Student: The target is a glutaredoxin domain-containing protein from Eubacteriales, possibly a single domain of it: MKVIMYGTLICEDCVEALKVLEEKKIDVDFRDFNEKTENIKGFLKYRDELAMFDEIKKENKIGIPCFVLEDETITLDVEEVMKKAECE

The starting nanobody, numbered sequentially along its chain, is: QVQLVESGGGLVQPGGSLRLSCAASGSFSYILLAGWYRQAPGEQRESVASMFSDGSIDYADSVKGRFTISRDNAKNTVALQMNSLKPEDTAVYYCHAFIFERGDLYEYWGQGTQVTVSS

Predicted structure:
């Protein structure tokens, strides 16, 4: 299973999620905001449009790590990613 | 904690110009992106211009060619030069940034500054 992960290596939750997914042999396409500007632009298209980020914005949080699965499901929960990987 | 403070709004005639400025104060590592949003009465807040850490810039189609975003890293400021202003540009303009501080990324908004374009 392949998953896109938006985030940064400065964010502790992103580092932990990447570690866990790599230990599970999940193919992670890490879209690091610090590596390419197009990565944060791609993330912002979701964040500016999707209602799932409304509560995140009210808490003054960014919404990372953010996962985009092969079926186009978007989740902020690494456990959802691992659950889907176990069912494939 | 970081604060964003806007200045430069006001009343201007159609065809006129204004320059908005936003200063970031506080302790932080660096600004990942900074830019401007605006909100007219009864409308949703919309992106106007964004400048990213690599210097690339995005503009809303409605302002391309009229507005110019610029940044002074030494002063931690971002500015929006607004030329050829139209009544449709009337809105509260908000400074916006994603800023790294103390090992995380945070979103900040300024208080807003009113821009009114009217004869």
């Amino acid at each position: 299973m392949k998953v896109i992960m938006y985030g940064t290596l400065i964010c502790e939750d992103c580092v932990e999620a990447l570690k866990v997914l790599e230990e599970k042999k999940i193919d992670v396409d890490f879209r690091d905001f610090n590596e390419k500007t197009e990565n944060i632009k791609g993330f912002l298209k979701y964040r500016d449009e999707l209602a799932m980020f409304d509560e995140i914005k009210k808490e003054n949080k960014i919404g990372i790590p953010c996962f985009v699965l092969e079926d186009e499901t978007i989740t902020l929960d690494v456990e959802e990613v691992m659950k889907k990987a176990e069912c494939e | 904690q970081v604060q964003l403070v806007e200045s430069g709004g006001g009343l201007v005639q159609p065809g006129g110009s204004l320059r908005l400025s936003c200063a970031a104060s506080g302790s932080f590592s660096y600004i990942l992106l900074a830019g401007w949003y605006r909100q007219a009465p009864g409308e949703q807040r919309e992106s106007v211009a964004s400048m990213f850490s690599d210097g690339s810039i995005d503009y809303a189609d409605s302002v391309k060619g009229r507005f110019t975003i610029s940044r002074d890293n030494a002063k931690n400021t971002v500015a929006l030069q607004m030329n050829s202003l139209k009544p449709e540009d009337t809105a509260v303009y908000y400074c916006h940034a994603f800023i790294f501080e103390r090992g995380d990324l945070y979103e900040y908004w300024g208080q807003g500054t009113q821009v009114t374009v009217s004869s």

Tutor: All structures and outcomes here are computed, with binding judged from modelled interfaces rather than measured.

Student: What happens in the first trial, Y106->E + E107->I in the binder's CDR3?

Tutor: The pair is predicted to destabilize the complex severely. In the parent, the best design so far, Y106 only grazes target I62, while E107 forms a salt bridge with target R47. Isoleucine cannot pair with that positive charge, a plausible cause, though the variant's placement is too uncertain to show new contacts.

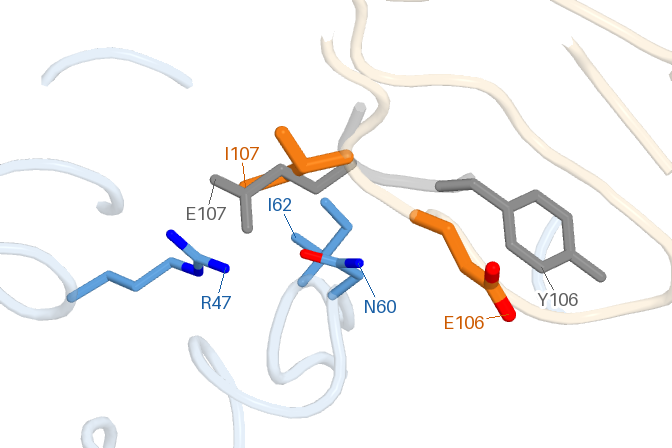
Y106->E + E107->I near target R47, N60 and I62, with old side chains gray, new ones orange and target residues blue. These views use one predicted model apiece and draw its polar contacts as dashes; a bond that most other predictions lack is treated as absent in the text.

Student: What about F52->Q + D58->E in CDR2?

Tutor: That scores below the parent. F52 lies against target T37, I40 and K41, and D58 pairs with the charge of K41. Glutamine gives up the aromatic surface and glutamate lengthens the acid. Either could matter, and no reliable pose emerges to tell us more.

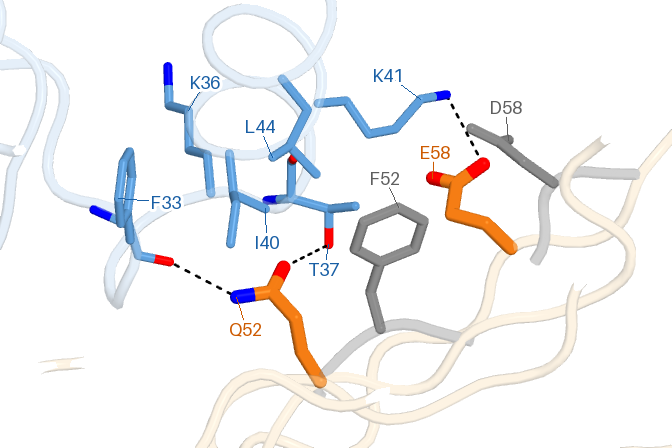
F52->Q + D58->E near target T37, I40 and K41.

Student: And S56->A + E107->Q?

Tutor: This is computed to be unfavorable. S56 in CDR2 only brushes target T37 and K41. Glutamine resembles E107 in shape but lacks the charge to pair with target R47, so I suspect that substitution, although the docking is uncertain and the two are not separated.

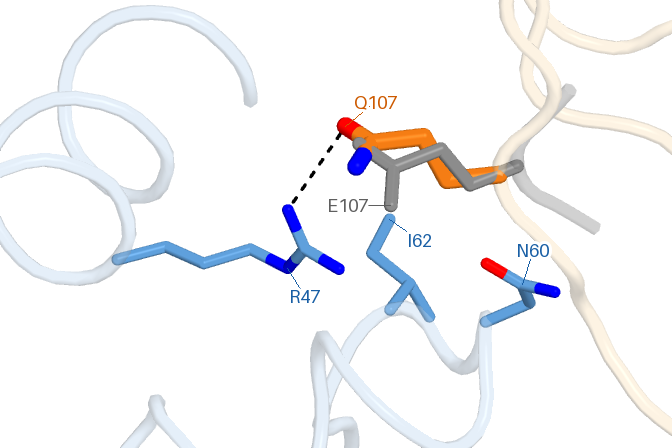
E107->Q near target R47, N60 and I62.

Student: How does L32->R + D58->I + Y106->I + E107->D fare?

Tutor: It scores far below the parent, without a dependable pose. L32 in CDR1 rests on target F33 and I40, a hydrophobic patch likely to suit arginine poorly. The acid facing target K41 also disappears, and the one facing R47 gets shorter. No single substitution can be blamed.

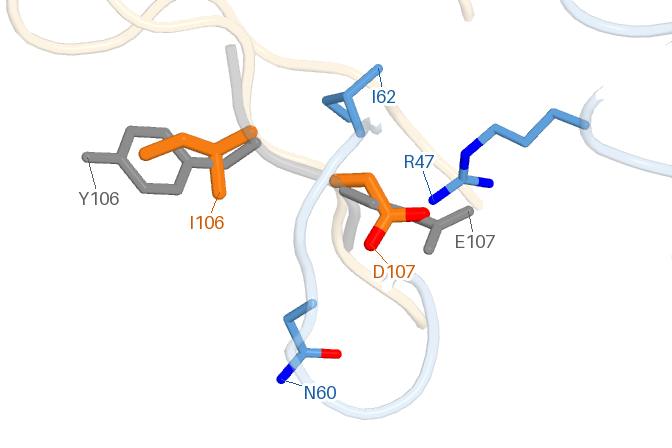
E107->D + Y106->I laid onto the parent's pose, near target R47, N60 and I62.

Student: What comes of L32->S + F52->Y + F100->M + L105->W?

Tutor: The set is predicted to be deleterious. All these positions supply nonpolar packing, including F100 against target T8 and I10, and L105 against target I62. Serine removes hydrophobic surface and tryptophan adds bulk, but the variant cannot be placed reliably, so the cause stays open.

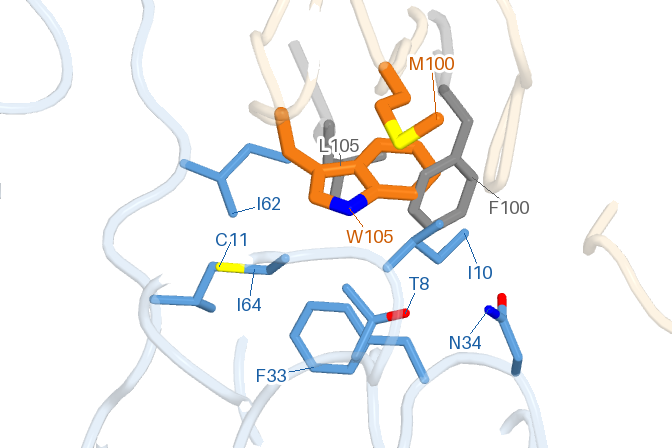
L105->W + F100->M near target T8, I10 and I62.

Student: What does E107->Y do alone?

Tutor: It is predicted to destabilize the complex. The new contacts are uncertain, but tyrosine cannot reproduce the salt bridge to target R47. This isolated substitution supports the inference that E107 matters, and fits the earlier variants that replaced it.

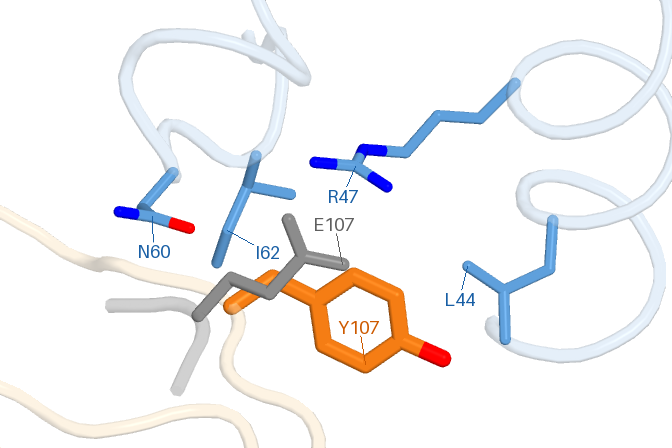
E107->Y near target L44, R47, N60 and I62.

Student: And L33->I in CDR1?

Tutor: That is predicted to be neutral, so the parent stays. Isoleucine sits against target I40 as leucine does. Elsewhere, binder Y30 gains contact with target I10, and binder S56 and L105 gain hydrogen bonds, while binder F98 leaves target I40, all with no net benefit.

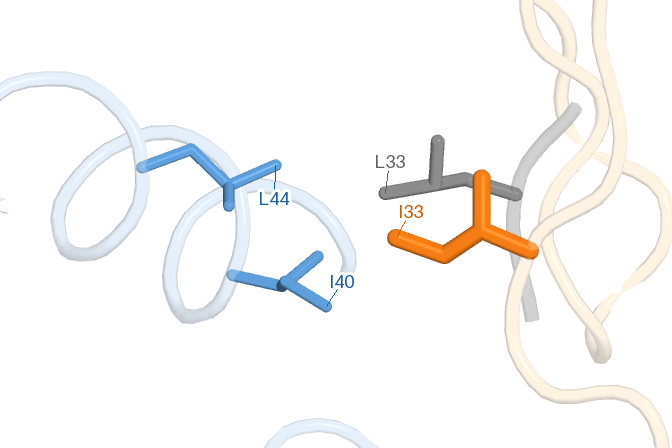
L33->I near target I40 and L44.

Student: What if the substitution is L33->N?

Tutor: It scores about level with the parent and is not kept. Polar asparagine only skims target I40, but the binder shifts, and its gains include a salt bridge from its D104 to target K61. These may compensate, or the leucine may simply contribute little.

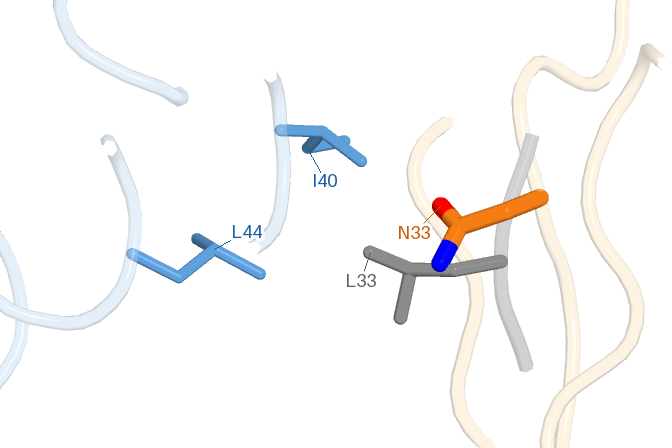
L33->N near target I40 and L44.

Student: How about Y106->G?

Tutor: This is computed to be neutral, leaving the parent in place. Tyrosine makes only glancing contact with target I62, and glycine lies loosely beside target N60, K61 and I62. The ring seems dispensable, which makes its loss an unlikely explanation for the first trial.

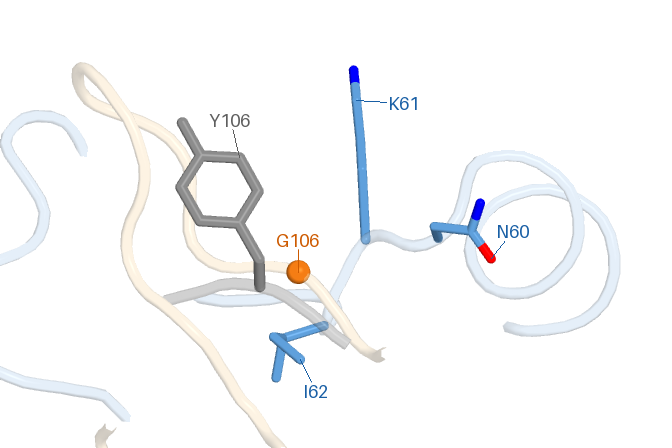
Y106->G near target N60, K61 and I62.

Student: What about Y30->G + F52->Y?

Tutor: The pair is predicted to stabilize the complex and becomes the parent. Y30 in CDR1 just reaches target N34, whereas glycine makes no lasting contact. Y52 keeps the ring against target T37, I40 and K41, adding a hydroxyl. These contacts do not explain the gain, and neither substitution can take the credit alone.

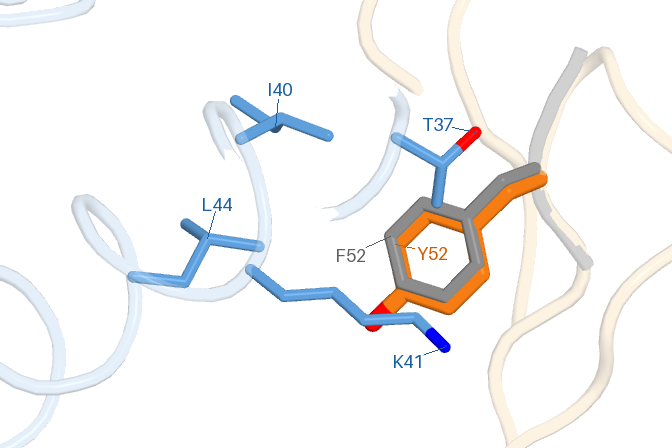
F52->Y near target T37, I40, K41 and L44.

Student: And S53->F in CDR2?

Tutor: It is predicted to be beneficial and is carried forward. Serine has no consistent target contact, while phenylalanine settles against target N34 and I40, probably burying more surface. Binder E107 also gains a backbone hydrogen bond with target N60. The gain comes despite binder L33 and F98 loosening from target I40, and binder Y37 losing a hydrogen bond to target D48.

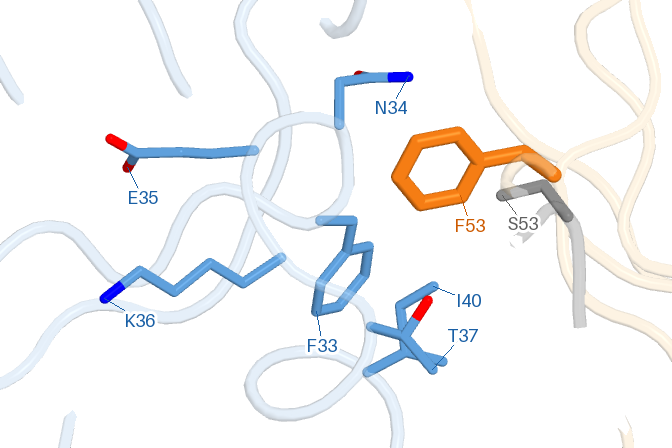
S53->F near target F33, N34, K36 and I40.

Student: What happens with L33->I + S56->H + F98->W + Y106->W?

Tutor: Together they score above the parent and replace it. In CDR3, W98 keeps phenylalanine's contacts with target L44, R47 and I62 and also reaches F33 and F43. H56 presses on target T37, which serine only brushes, and W106 leans on target K61. I33 remains marginal beside target I40. Larger rings plausibly fill the interface better, though their shares are unknown.

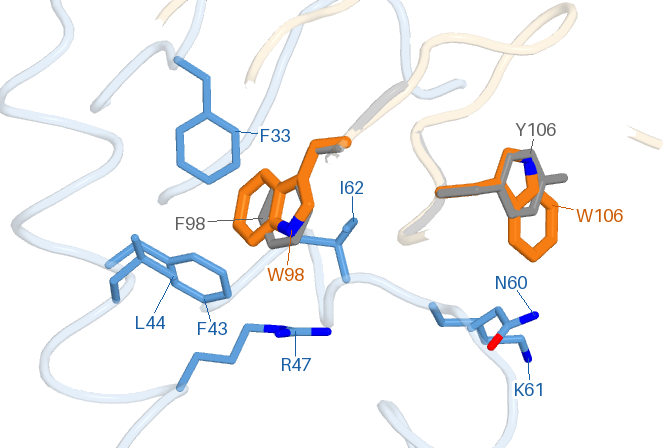
F98->W + Y106->W near target F33, F43, L44, R47, K61 and I62.

Student: How does L32->V + F53->E + D58->E + W98->Y do?

Tutor: It is computed to be strongly unfavorable, with no trustworthy pose. In this parent, F53 covers target F33, N34, K36 and I40, so glutamate would put a charge against partly hydrophobic surface. Valine and tyrosine shrink side chains touching target F33, and the acid at target K41 lengthens. Several losses may add up.

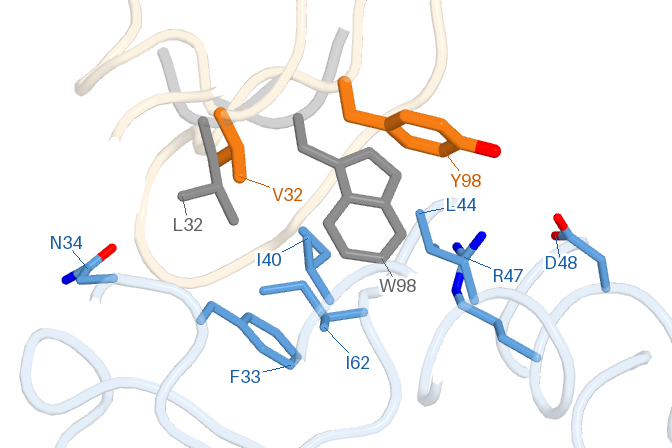
W98->Y + L32->V near target F33, I40, L44, R47 and I62.

Student: And L32->V + Y52->I?

Tutor: That scores below the parent. V32 keeps target F33 but loses I40. The binder shifts, with I52 meeting target N34, K36 and T37 instead of T37, I40 and K41, and binder F53 losing its hold on target N34, K36 and I40. Binder I33 and W98 pick up target I40 and H56 hydrogen bonds to target T37, apparently without making up the difference.

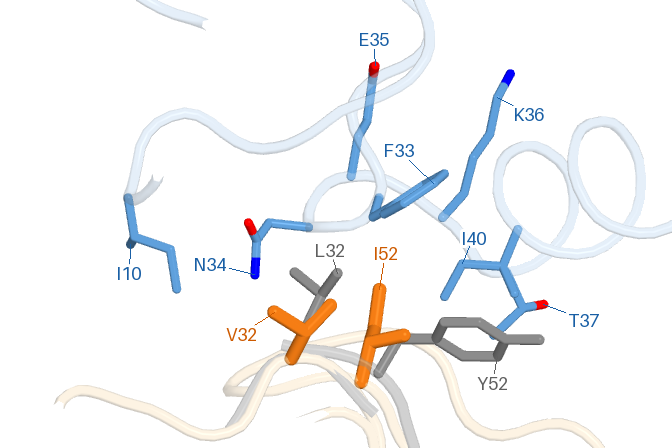
Y52->I + L32->V near target F33, N34, K36, T37 and I40, with the parent laid onto the new pose.

Student: What does D58->P do?

Tutor: It is predicted to be deleterious. Aspartate forms a salt bridge with target K41, whereas proline makes no persistent target contact and may also strain the backbone. Binder W98 gains contact with target I40, but that seems insufficient.

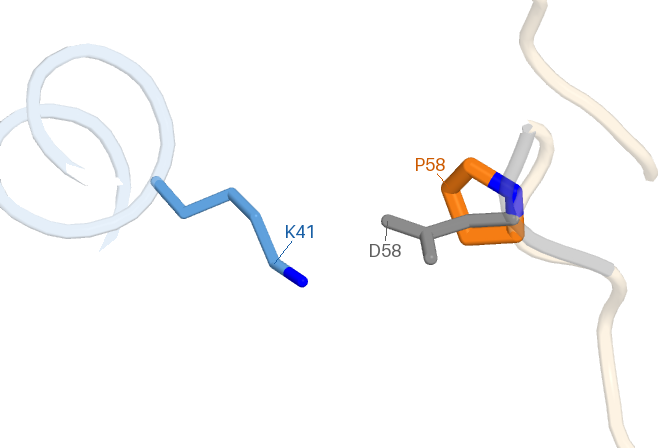
D58->P near target K41.

Student: What about D58->Q?

Tutor: This is computed to be unfavorable. Uncharged glutamine only grazes target K41, so the salt bridge is gone, and binder W106 also loses its contact with target K61. Polarity alone appears not to replace the aspartate.

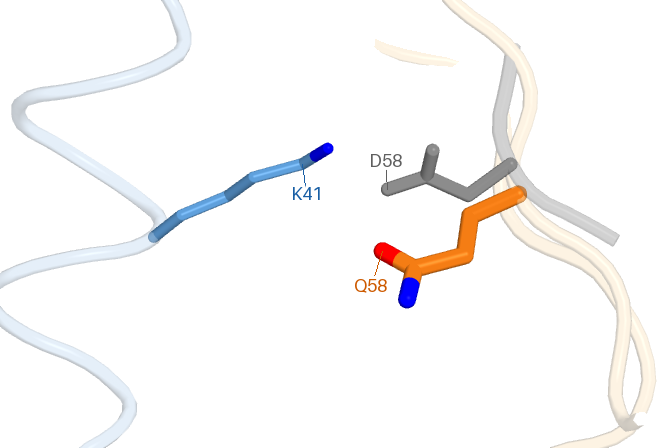
D58->Q near target K41.

Student: And D58->E?

Tutor: It is predicted to destabilize the complex. Glutamate keeps the salt bridge and also lies against target K41, so the contacts do not explain the drop. Perhaps the longer, more flexible side chain costs more to hold in place. Charge alone cannot account for the preference for aspartate.

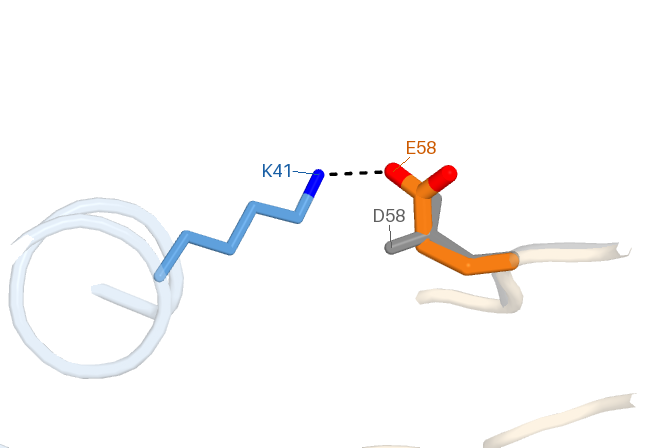
D58->E near target K41.

Student: Which design is best overall?

Tutor: The one carrying Y30->G + L33->I + F52->Y + S53->F + S56->H + F98->W + Y106->W. It scores far above the start and has a confidently predicted interface: QVQLVESGGGLVQPGGSLRLSCAASGSFSGILIAGWYRQAPGEQRESVASMYFDGHIDYADSVKGRFTISRDNAKNTVALQMNSLKPEDTAVYYCHAWIFERGDLWEYWGQGTQVTVSS

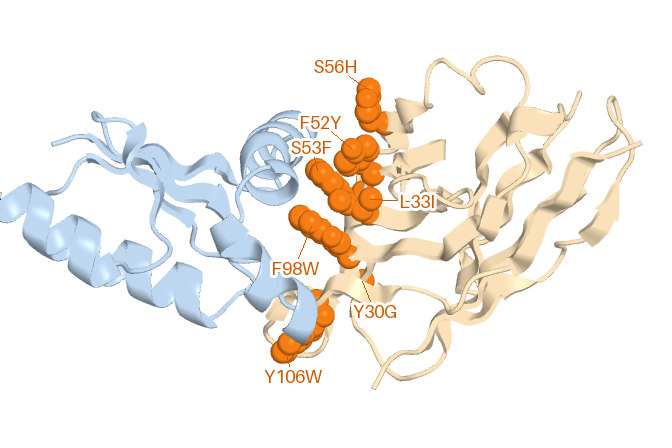
The whole final complex, with the target pale blue, the binder pale orange and side chains that differ from the start as orange spheres.

Student: So what does this target want from a binder?

Tutor: The predictions favor broad hydrophobic and aromatic packing, supported by acids facing the target's basic residues. Binder L32, Y52 and F53 gather around target I40, and the ring at 53 is the one gain traced to a single substitution. Binder W98 spans target F33, F43, L44, R47 and I62, while F100 covers target T8 and I10 and L105 meets target F33, I62 and I64. Binder D54 and H56 engage target T37, and W106 rests on target K61.

They also favor aspartate at binder position 58 for target K41 and glutamate at 107 for target R47. Avoid replacing either, even D58 with another acid. Smaller or charged side chains at 32, 52, 53 and 98 look risky, though that evidence comes from combined substitutions. Binder positions 33 and 106 appear more tolerant, at least in the starting design.